# Substitutions in a nanobody against a response regulatory domain-containing protein

The target is a response regulatory domain-containing protein from Nitrospirota, and the binder is a nanobody; residues are numbered sequentially along each chain shown.

Target sequence: MSPVTNGKGAVLLIVEDDREMRSLLCDEFCGMGYQLREARDGDEAFLSVLQSVPDAILTDLRMPAGGDDYVSRLRTVAPQCPIVVMTAFGDARLKAQVLKAGANAYFDKPVHIAELKNCVQQLLNHGPGAEGR

Starting nanobody sequence: EVQLQESGGGLVQAGGSLRLSCAASGRTVSDYTTGWFRQAPGKEREFVAEIHSRTGYTYYADSVKGRFTISRDNAKNTVYLQMNSLKPEDTAVYYCAAVNLQFDGKLYWGQGTQVTVSS

Structure prediction before any mutation:
Amino acid sequence: MSPVTNGKGAVLLIVEDDREMRSLLCDEFCGMGYQLREARDGDEAFLSVLQSVPDAILTDLRMPAGGDDYVSRLRTVAPQCPIVVMTAFGDARLKAQVLKAGANAYFDKPVHIAELKNCVQQLLNHGPGAEGR
Amino acid sequence: EVQLQESGGGLVQAGGSLRLSCAASGRTVSDYTTGWFRQAPGKEREFVAEIHSRTGYTYYADSVKGRFTISRDNAKNTVYLQMNSLKPEDTAVYYCAAVNLQFDGKLYWGQGTQVTVSS
Repeated sequence: MSPVTNGKGAVLLIVEDDREMRSLLCDEFCGMGYQLREARDGDEAFLSVLQSVPDAILTDLRMPAGGDDYVSRLRTVAPQCPIVVMTAFGDARLKAQVLKAGANAYFDKPVHIAELKNCVQQLLNHGPGAEGR
Repeated sequence: EVQLQESGGGLVQAGGSLRLSCAASGRTVSDYTTGWFRQAPGKEREFVAEIHSRTGYTYYADSVKGRFTISRDNAKNTVYLQMNSLKPEDTAVYYCAAVNLQFDGKLYWGQGTQVTVSS
């Protein structure tokens, strides 16, 4: 019954303050074979990364302890970890700012789940080891 | 599928206050992250504030932080923007927007309400 999974046990940190959205994301990526860690806000996310760097981070931006310097804080403690940002009500200026701060990808909500899954998978396939060669 | 109707705009003196309403119909507004945007003549539409679905977490643009408050009344299926200490720079058409947190969701917009702040 299980579909072919591409996560292969990689640890994905999902950061989202909305419990229902966080659950939907976890279900989708668990079905791909990822091991999931959850955080409800930027402080939980930061502490989780400090304890153990995940293989990738999928995070909201506008949440408690998120915002202005959140992405750069994550990049500082996880220099090579893929960071994918999702946000409601973004624009081209915010997108540019987030990418400059160190995110590897940016999605406006509502997200197309197939594109999000492909993005995370591609970043893990072309991650720091592949990019750093 | 959700329809949004803004109201409460008008003319107000600098330093004054105004409350905008965004009444939702067709769906329960707390199932959406809802926000306010504004567009002054000749400028791009800019983010003002948002309130998250279910959790009610609020986030503000720097230009309005401390002066504006977004809130939600689930019984009235309405989101509000309380605007205090208004400045002429706040003059714009204000739009309510809602985004579905499901993967096949859509972005919905209201028709806008004019706010004019006179000096």

The complexes and the binding outcomes below are all computed from models, not measured.

## E50D and F103Y

Q: What happens when E50→D in CDR2 is combined with F103→Y in CDR3?

A: The variant is predicted to be strongly deleterious, so the working design stays as it was. Before the change, the binder's E50 forms a salt bridge with the target's R62 and packs on R62 and F89. F103 sits among M21, L24, L25, E28, V111 and I113. The model finds no reliable placement for either new residue. A plausible reason is that tyrosine brings a polar hydroxyl into a largely greasy pocket, but the shorter acid at 50 may also contribute.

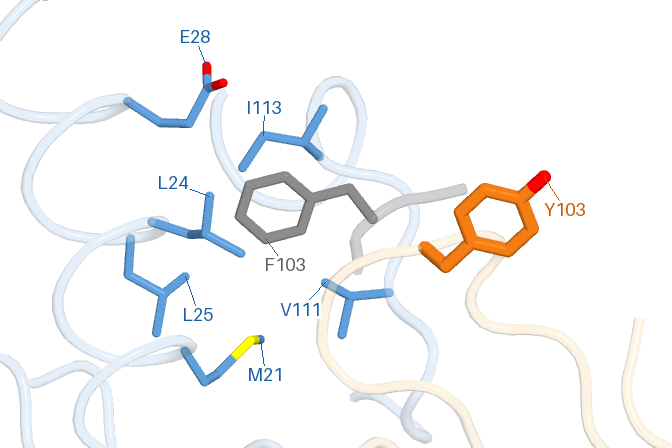
Close-up of F103→Y laid onto the earlier design's pose, with the old side chain gray, the new one orange and the target's M21, L24, L25, E28, V111 and I113 blue. Dashes in these pictures mark polar contacts in a single prediction; the discussion ignores those that don't recur across predictions.

## T55S and Y57R

Q: How does the interface respond to two CDR2 substitutions, T55→S and Y57→R?

A: Binding is predicted to diminish greatly, and neither substitution is kept. In the working design, T55 hydrogen-bonds to the target's D17. Y57 packs on R62, M63 and P64, and its side chain hydrogen-bonds to the backbone of M63. With both changes, the modelled pose is no longer trustworthy. Arginine at 57 would put a positive charge near the target's own R62, which may be unfavorable, though the pair cannot show which change matters more.

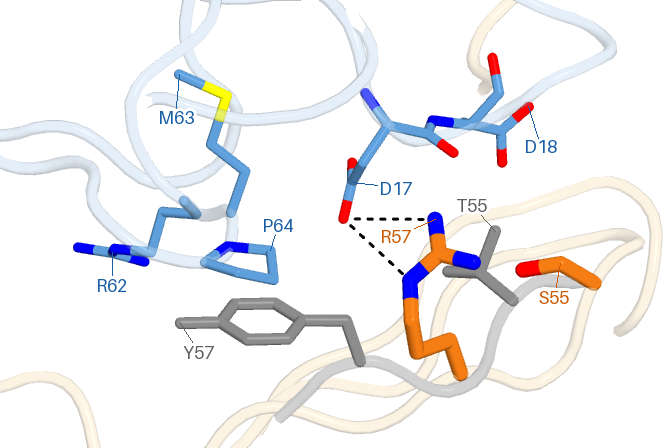
Close-up of Y57→R and T55→S with the target's D17, D18, R62, M63 and P64.

## E50M and L101Y

Q: Can E50→M in CDR2 work alongside L101→Y in CDR3?

A: This pair is predicted to be strongly deleterious, and the working design is unchanged. E50 again starts with its salt bridge to the target's R62, while L101 packs on D18 and M21. No dependable contacts can be read for the replacements. Methionine has no charge to pair with R62, which probably hurts; the part played by tyrosine at 101 remains unclear.

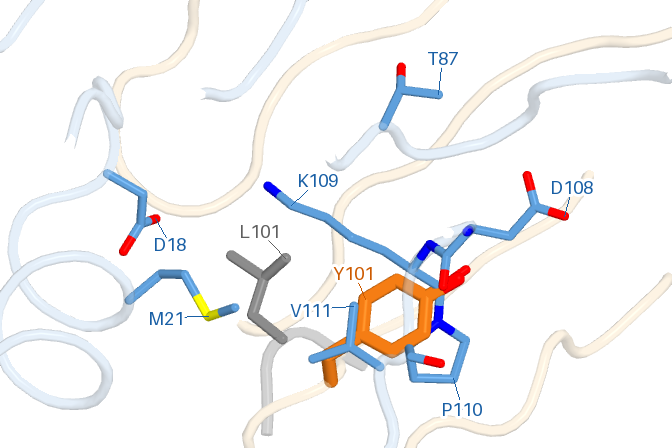
Close-up of L101→Y laid onto the earlier design's pose, with the target's D18, M21, T87, D108, K109, P110 and V111.

## R54D and K106E

Q: What if two positive residues turn acidic, with R54→D in CDR2 and K106→E in CDR3?

A: Together they are predicted to be beneficial, and both carry forward into the working design. R54 originally packs on the target's E20 and forms a salt bridge with it. D54 instead forms a salt bridge with R19, hydrogen-bonds to that residue's backbone and packs on D18, despite the nearby like charge. Residue 106 only grazes P110 before and after. One salt bridge replaces another, so the contacts do not clearly explain the gain.

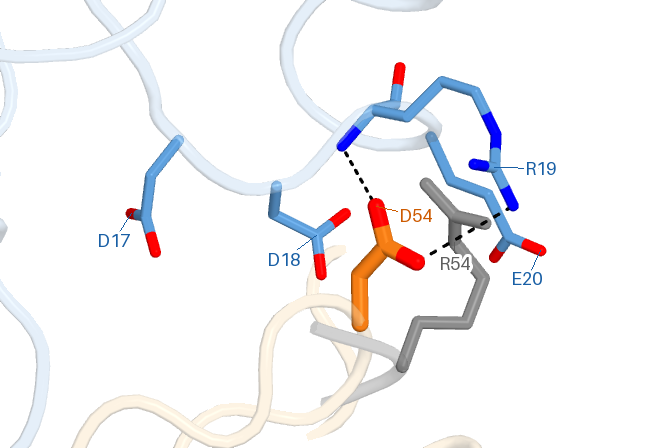
Close-up of R54→D with the target's D17, D18, R19 and E20.

## T34L and G35T

Q: Is there room at the end of CDR1 for T34→L and G35→T?

A: The variant is predicted to be strongly deleterious, leaving the working design in place. Both original residues make only slight contact with the target's F89, and the model gives no convincing pose once they change. Since little direct contact is at stake, the added bulk may disturb the binder's own packing, but the contacts cannot confirm this or separate the two effects.

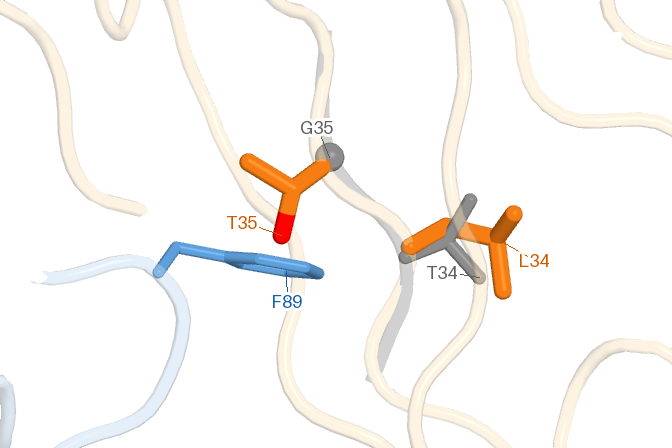
Close-up of G35→T and T34→L laid onto the earlier design's pose, with the target's F89.

## T55N and D104L

Q: What do T55→N in CDR2 and D104→L in CDR3 do together?

A: They are predicted to diminish binding greatly, so neither is adopted. N55 keeps the hydrogen bond to the target's D17 and adds one to its backbone. D104, by contrast, gives up a hydrogen bond to H112 and a backbone-to-backbone one with V111; L104 just brushes H112. F103 also loses its packing on E28. The likely cost is the lost polar contact at 104, although the substitutions are not tested apart.

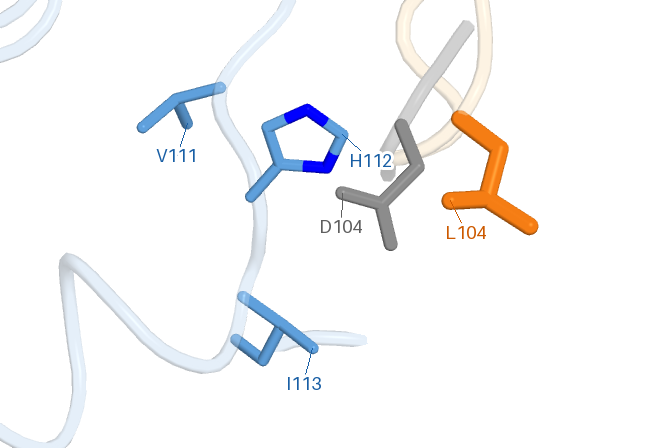
Close-up of D104→L with the target's V111, H112 and I113.

## G35Q and F103L

Q: Does the interface accept G35→Q in CDR1 with F103→L in CDR3?

A: The prediction is strongly deleterious, and the working design does not move. G35 lightly touches the target's F89, whereas F103 fills the pocket lined by M21, L24, L25, E28, V111 and I113. Neither new residue can be placed with confidence. Leucine is still greasy, so polarity does not explain a failure at 103; the much larger side chain at 35 is a possible cause.

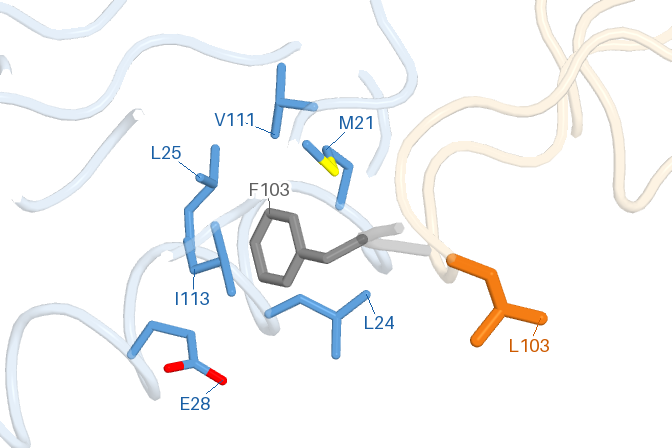
Close-up of F103→L laid onto the earlier design's pose, with the target's M21, L24, L25, E28, V111 and I113.

## H52N and Y57R

Q: How does Y57→R fare when its CDR2 partner is H52→N?

A: It is again predicted to be strongly deleterious, and both changes are dropped. H52 hydrogen-bonds to the target's D17 and to the backbone of R62, while Y57 packs on P64 in the current model. The variant's pose is too uncertain to show what replaces these contacts. Positive charge near R62 remains a reasonable suspicion at 57, with the loss of H52 as a rival explanation.

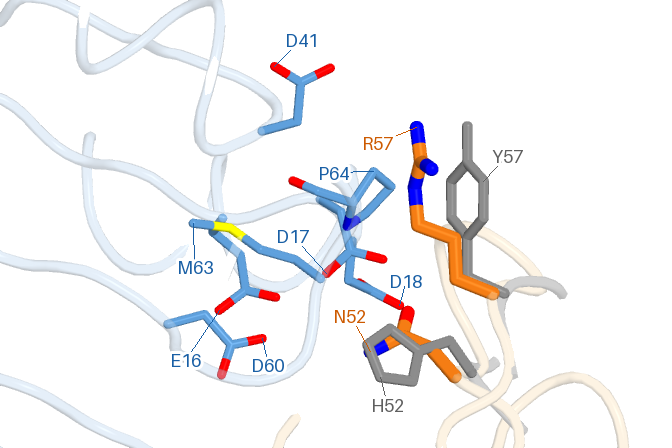
Close-up of H52→N and Y57→R laid onto the earlier design's pose, with the target's E16, D17, D18, D41, D60, M63 and P64.

## D54S and T55L

Q: With D54 now in the working design, what follows from D54→S and T55→L in CDR2?

A: The variant is predicted to be deleterious, though less severely than the previous ones that failed, and the working design stands. S54 hydrogen-bonds to the target's D18 through both side chain and backbone, but D54's salt bridge with R19 is gone. L55 loses the hydrogen bond to D17 and barely meets it. A greasy side chain beside an acidic residue is probably a poor exchange, though the change at 54 may share the blame.

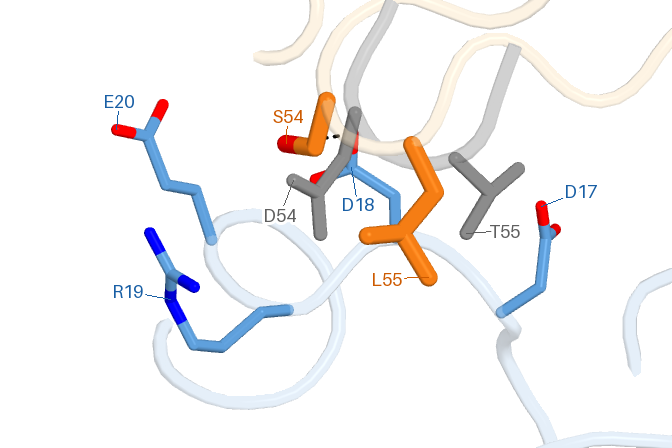
Close-up of D54→S and T55→L with the target's D17, D18, R19 and E20.

## V99D and F103I

Q: What comes of placing an acid in CDR3 with V99→D while trimming the nearby aromatic with F103→I?

A: The pair is predicted to boost binding, and both substitutions join the working design. V99 packs on the target's F89 and P110; D99 packs on A88, F89 and K109 and forms a salt bridge with K109. I103 keeps packing on L24, L25 and I113 but touches fewer residues than F103 did. The new charge pairing likely helps, but the variant does not isolate it from the change at 103.

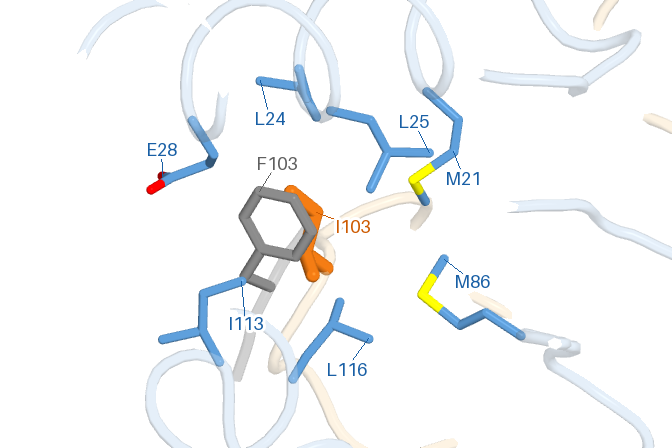
Close-up of F103→I with the target's M21, L24, L25, E28, M86, I113 and L116.

## G35Q and Y57K

Q: Is lysine any easier to accommodate at 57, in a variant joining G35→Q with Y57→K?

A: No: the variant is predicted to be strongly deleterious, and the working design is retained. Y57 packs on the target's R62, M63 and P64 and hydrogen-bonds to the backbone of M63, while G35 has only a faint contact with F89. Neither replacement has a reliable modelled position. As with arginine, lysine's positive charge may sit badly near R62, but the glutamine at 35 clouds the verdict.

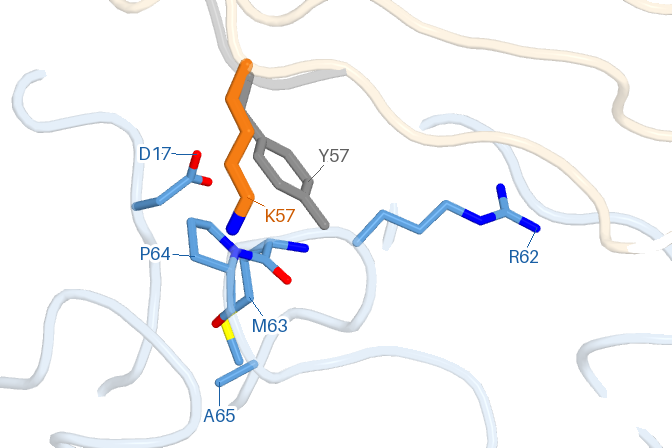
Close-up of Y57→K laid onto the earlier design's pose, with the target's D17, R62, M63, P64 and A65.

## H52K and D54R

Q: What if CDR2 gains two positive side chains, H52→K and D54→R, the second restoring the starting residue?

A: This variant is predicted to be beneficial, and both changes are carried forward. K52 forms salt bridges with the target's D17 and D60, packs on R62 and hydrogen-bonds to its backbone. R54 forms salt bridges with D18 and E20, where D54 had sat close to D18 with the same charge. Y57 gives up its contacts with R62 and M63 but keeps P64. Opposite charges meeting this acidic patch probably account for the gain, with credit shared between the two.

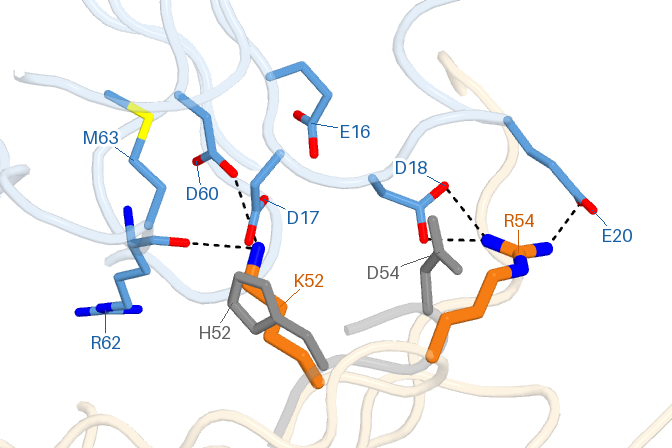
Close-up of H52→K and D54→R with the target's E16, D17, D18, E20, D60, R62 and M63.

## G35S and L101D

Q: Would a small residue at 35 be tolerated, with G35→S in CDR1 and L101→D in CDR3?

A: The combination is predicted to be strongly deleterious, so the working design holds. G35 slightly touches the target's F89, and L101 makes only light contact with M21, L24 and K109. The variant has no trustworthy pose. An acid near greasy M21 and L24 might be unwelcome, but such light contacts do not explain so large a loss.

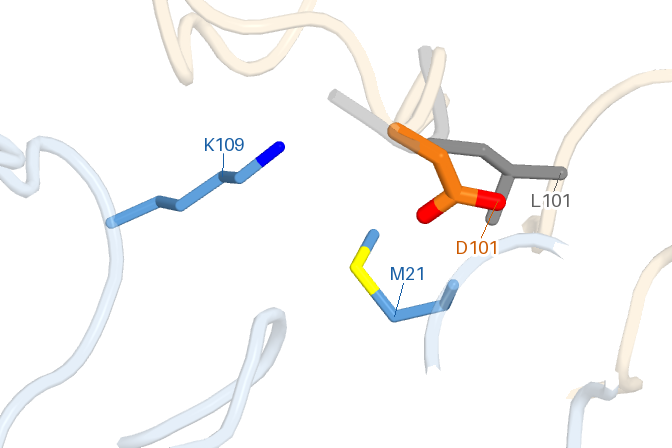
Close-up of L101→D laid onto the earlier design's pose, with the target's M21 and K109.

## D99L and D104N

Q: What is the effect of removing two CDR3 charges through D99→L and D104→N?

A: Binding is predicted to diminish greatly, and both acids stay. L99 still packs on the target's A88, F89 and K109, and adds P110, but the salt bridge with K109 disappears. N104 hydrogen-bonds to the backbone of I113, yet no longer packs on V111, H112 and I113. Since packing at 99 is preserved, the missing charge is a likely part of the loss; the change at 104 may add to it.

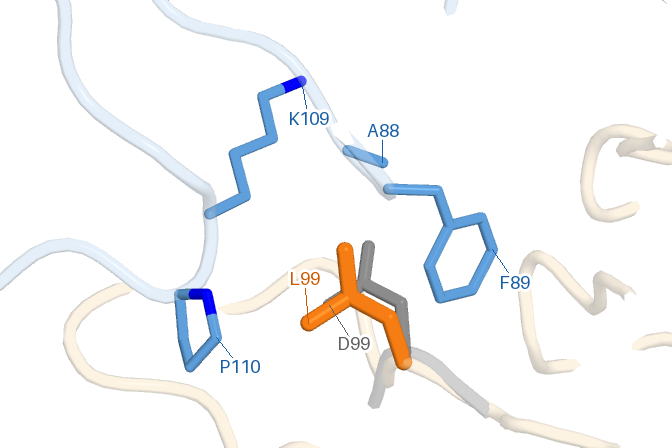
Close-up of D99→L with the target's A88, F89, K109 and P110.

## E106Y and L107K

Q: How do E106→Y and L107→K, neighbors in CDR3, affect the prediction?

A: They are predicted to be strongly deleterious together, and the working design remains. E106 packs on the target's P110, and L107 packs on F89 and K109. Neither new side chain settles into a credible pose. Lysine at 107 would bring like charge toward K109, a plausible penalty, while the effect of tyrosine at 106 cannot be separated.

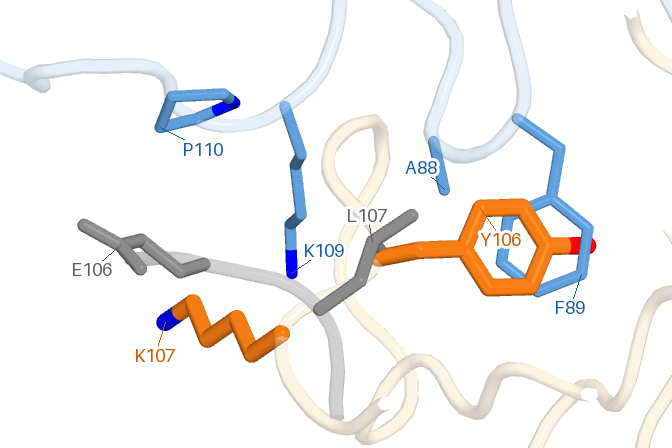
Close-up of L107→K and E106→Y laid onto the earlier design's pose, with the target's A88, F89, K109 and P110.

## K52G and D99M

Q: What happens if charged residues in two loops are neutralized, with K52→G in CDR2 and D99→M in CDR3?

A: The variant is predicted to be strongly deleterious, and neither substitution is kept. K52 starts with salt bridges to the target's D17 and D60, and D99 with one to K109. The model offers no firm placement for their replacements. Neither glycine nor methionine can supply the lost charge, which probably explains much of the drop, though not how it divides between the two sites.

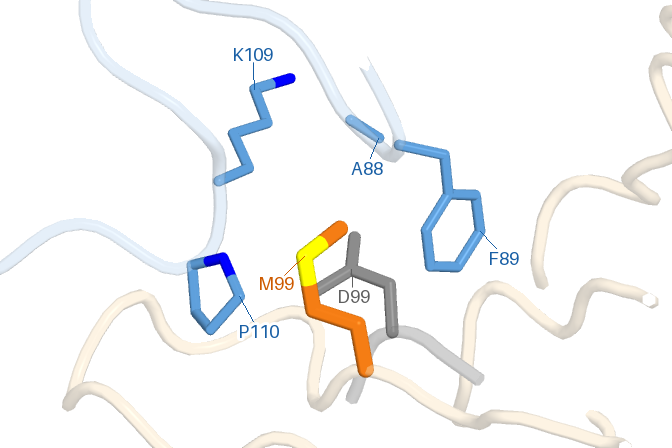
Close-up of D99→M with the target's A88, F89, K109 and P110.

## The final design

Q: Which design stands at the end?

A: The design carrying H52→K, V99→D, F103→I and K106→E relative to the start, with R54 restored, is the best overall. It is predicted to bind far better than the starting nanobody.

Final nanobody sequence: EVQLQESGGGLVQAGGSLRLSCAASGRTVSDYTTGWFRQAPGKEREFVAEIKSRTGYTYYADSVKGRFTISRDNAKNTVYLQMNSLKPEDTAVYYCAADNLQIDGELYWGQGTQVTVSS

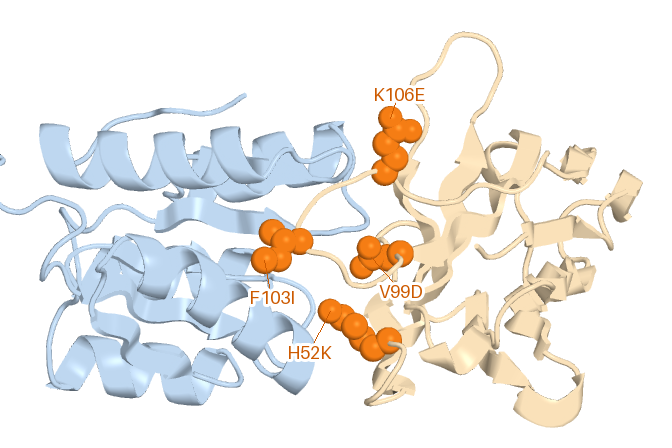
The whole final complex, with the target pale blue, the binder pale orange and the side chains that differ from the start shown as orange spheres.

## What this target wants from a binder

Q: Which positions carry the interface, and what should they offer?

A: The predictions favor positive side chains at 52 and 54, facing the target's D17, D18, E20 and D60. Position 54 also accepts aspartate in one favorable pair, so its preference is less strict. An acid at 99 suits K109, and E50 is best kept for R62. At 103, a greasy residue fits the pocket around L24, L25 and I113; isoleucine succeeds alongside D99, while the failures of tyrosine and leucine come with other changes. L107 offers greasy contact with F89, and D104 is worth keeping near V111, H112 and I113.

Q: What is best avoided?

A: The predictions disfavor arginine or lysine at 57, near R62, and every replacement tried for G35 or T55. They also speak against losing the charges at 52 and 99 together. All these warnings come from paired substitutions, so they are cautions about each position rather than proof of a single cause.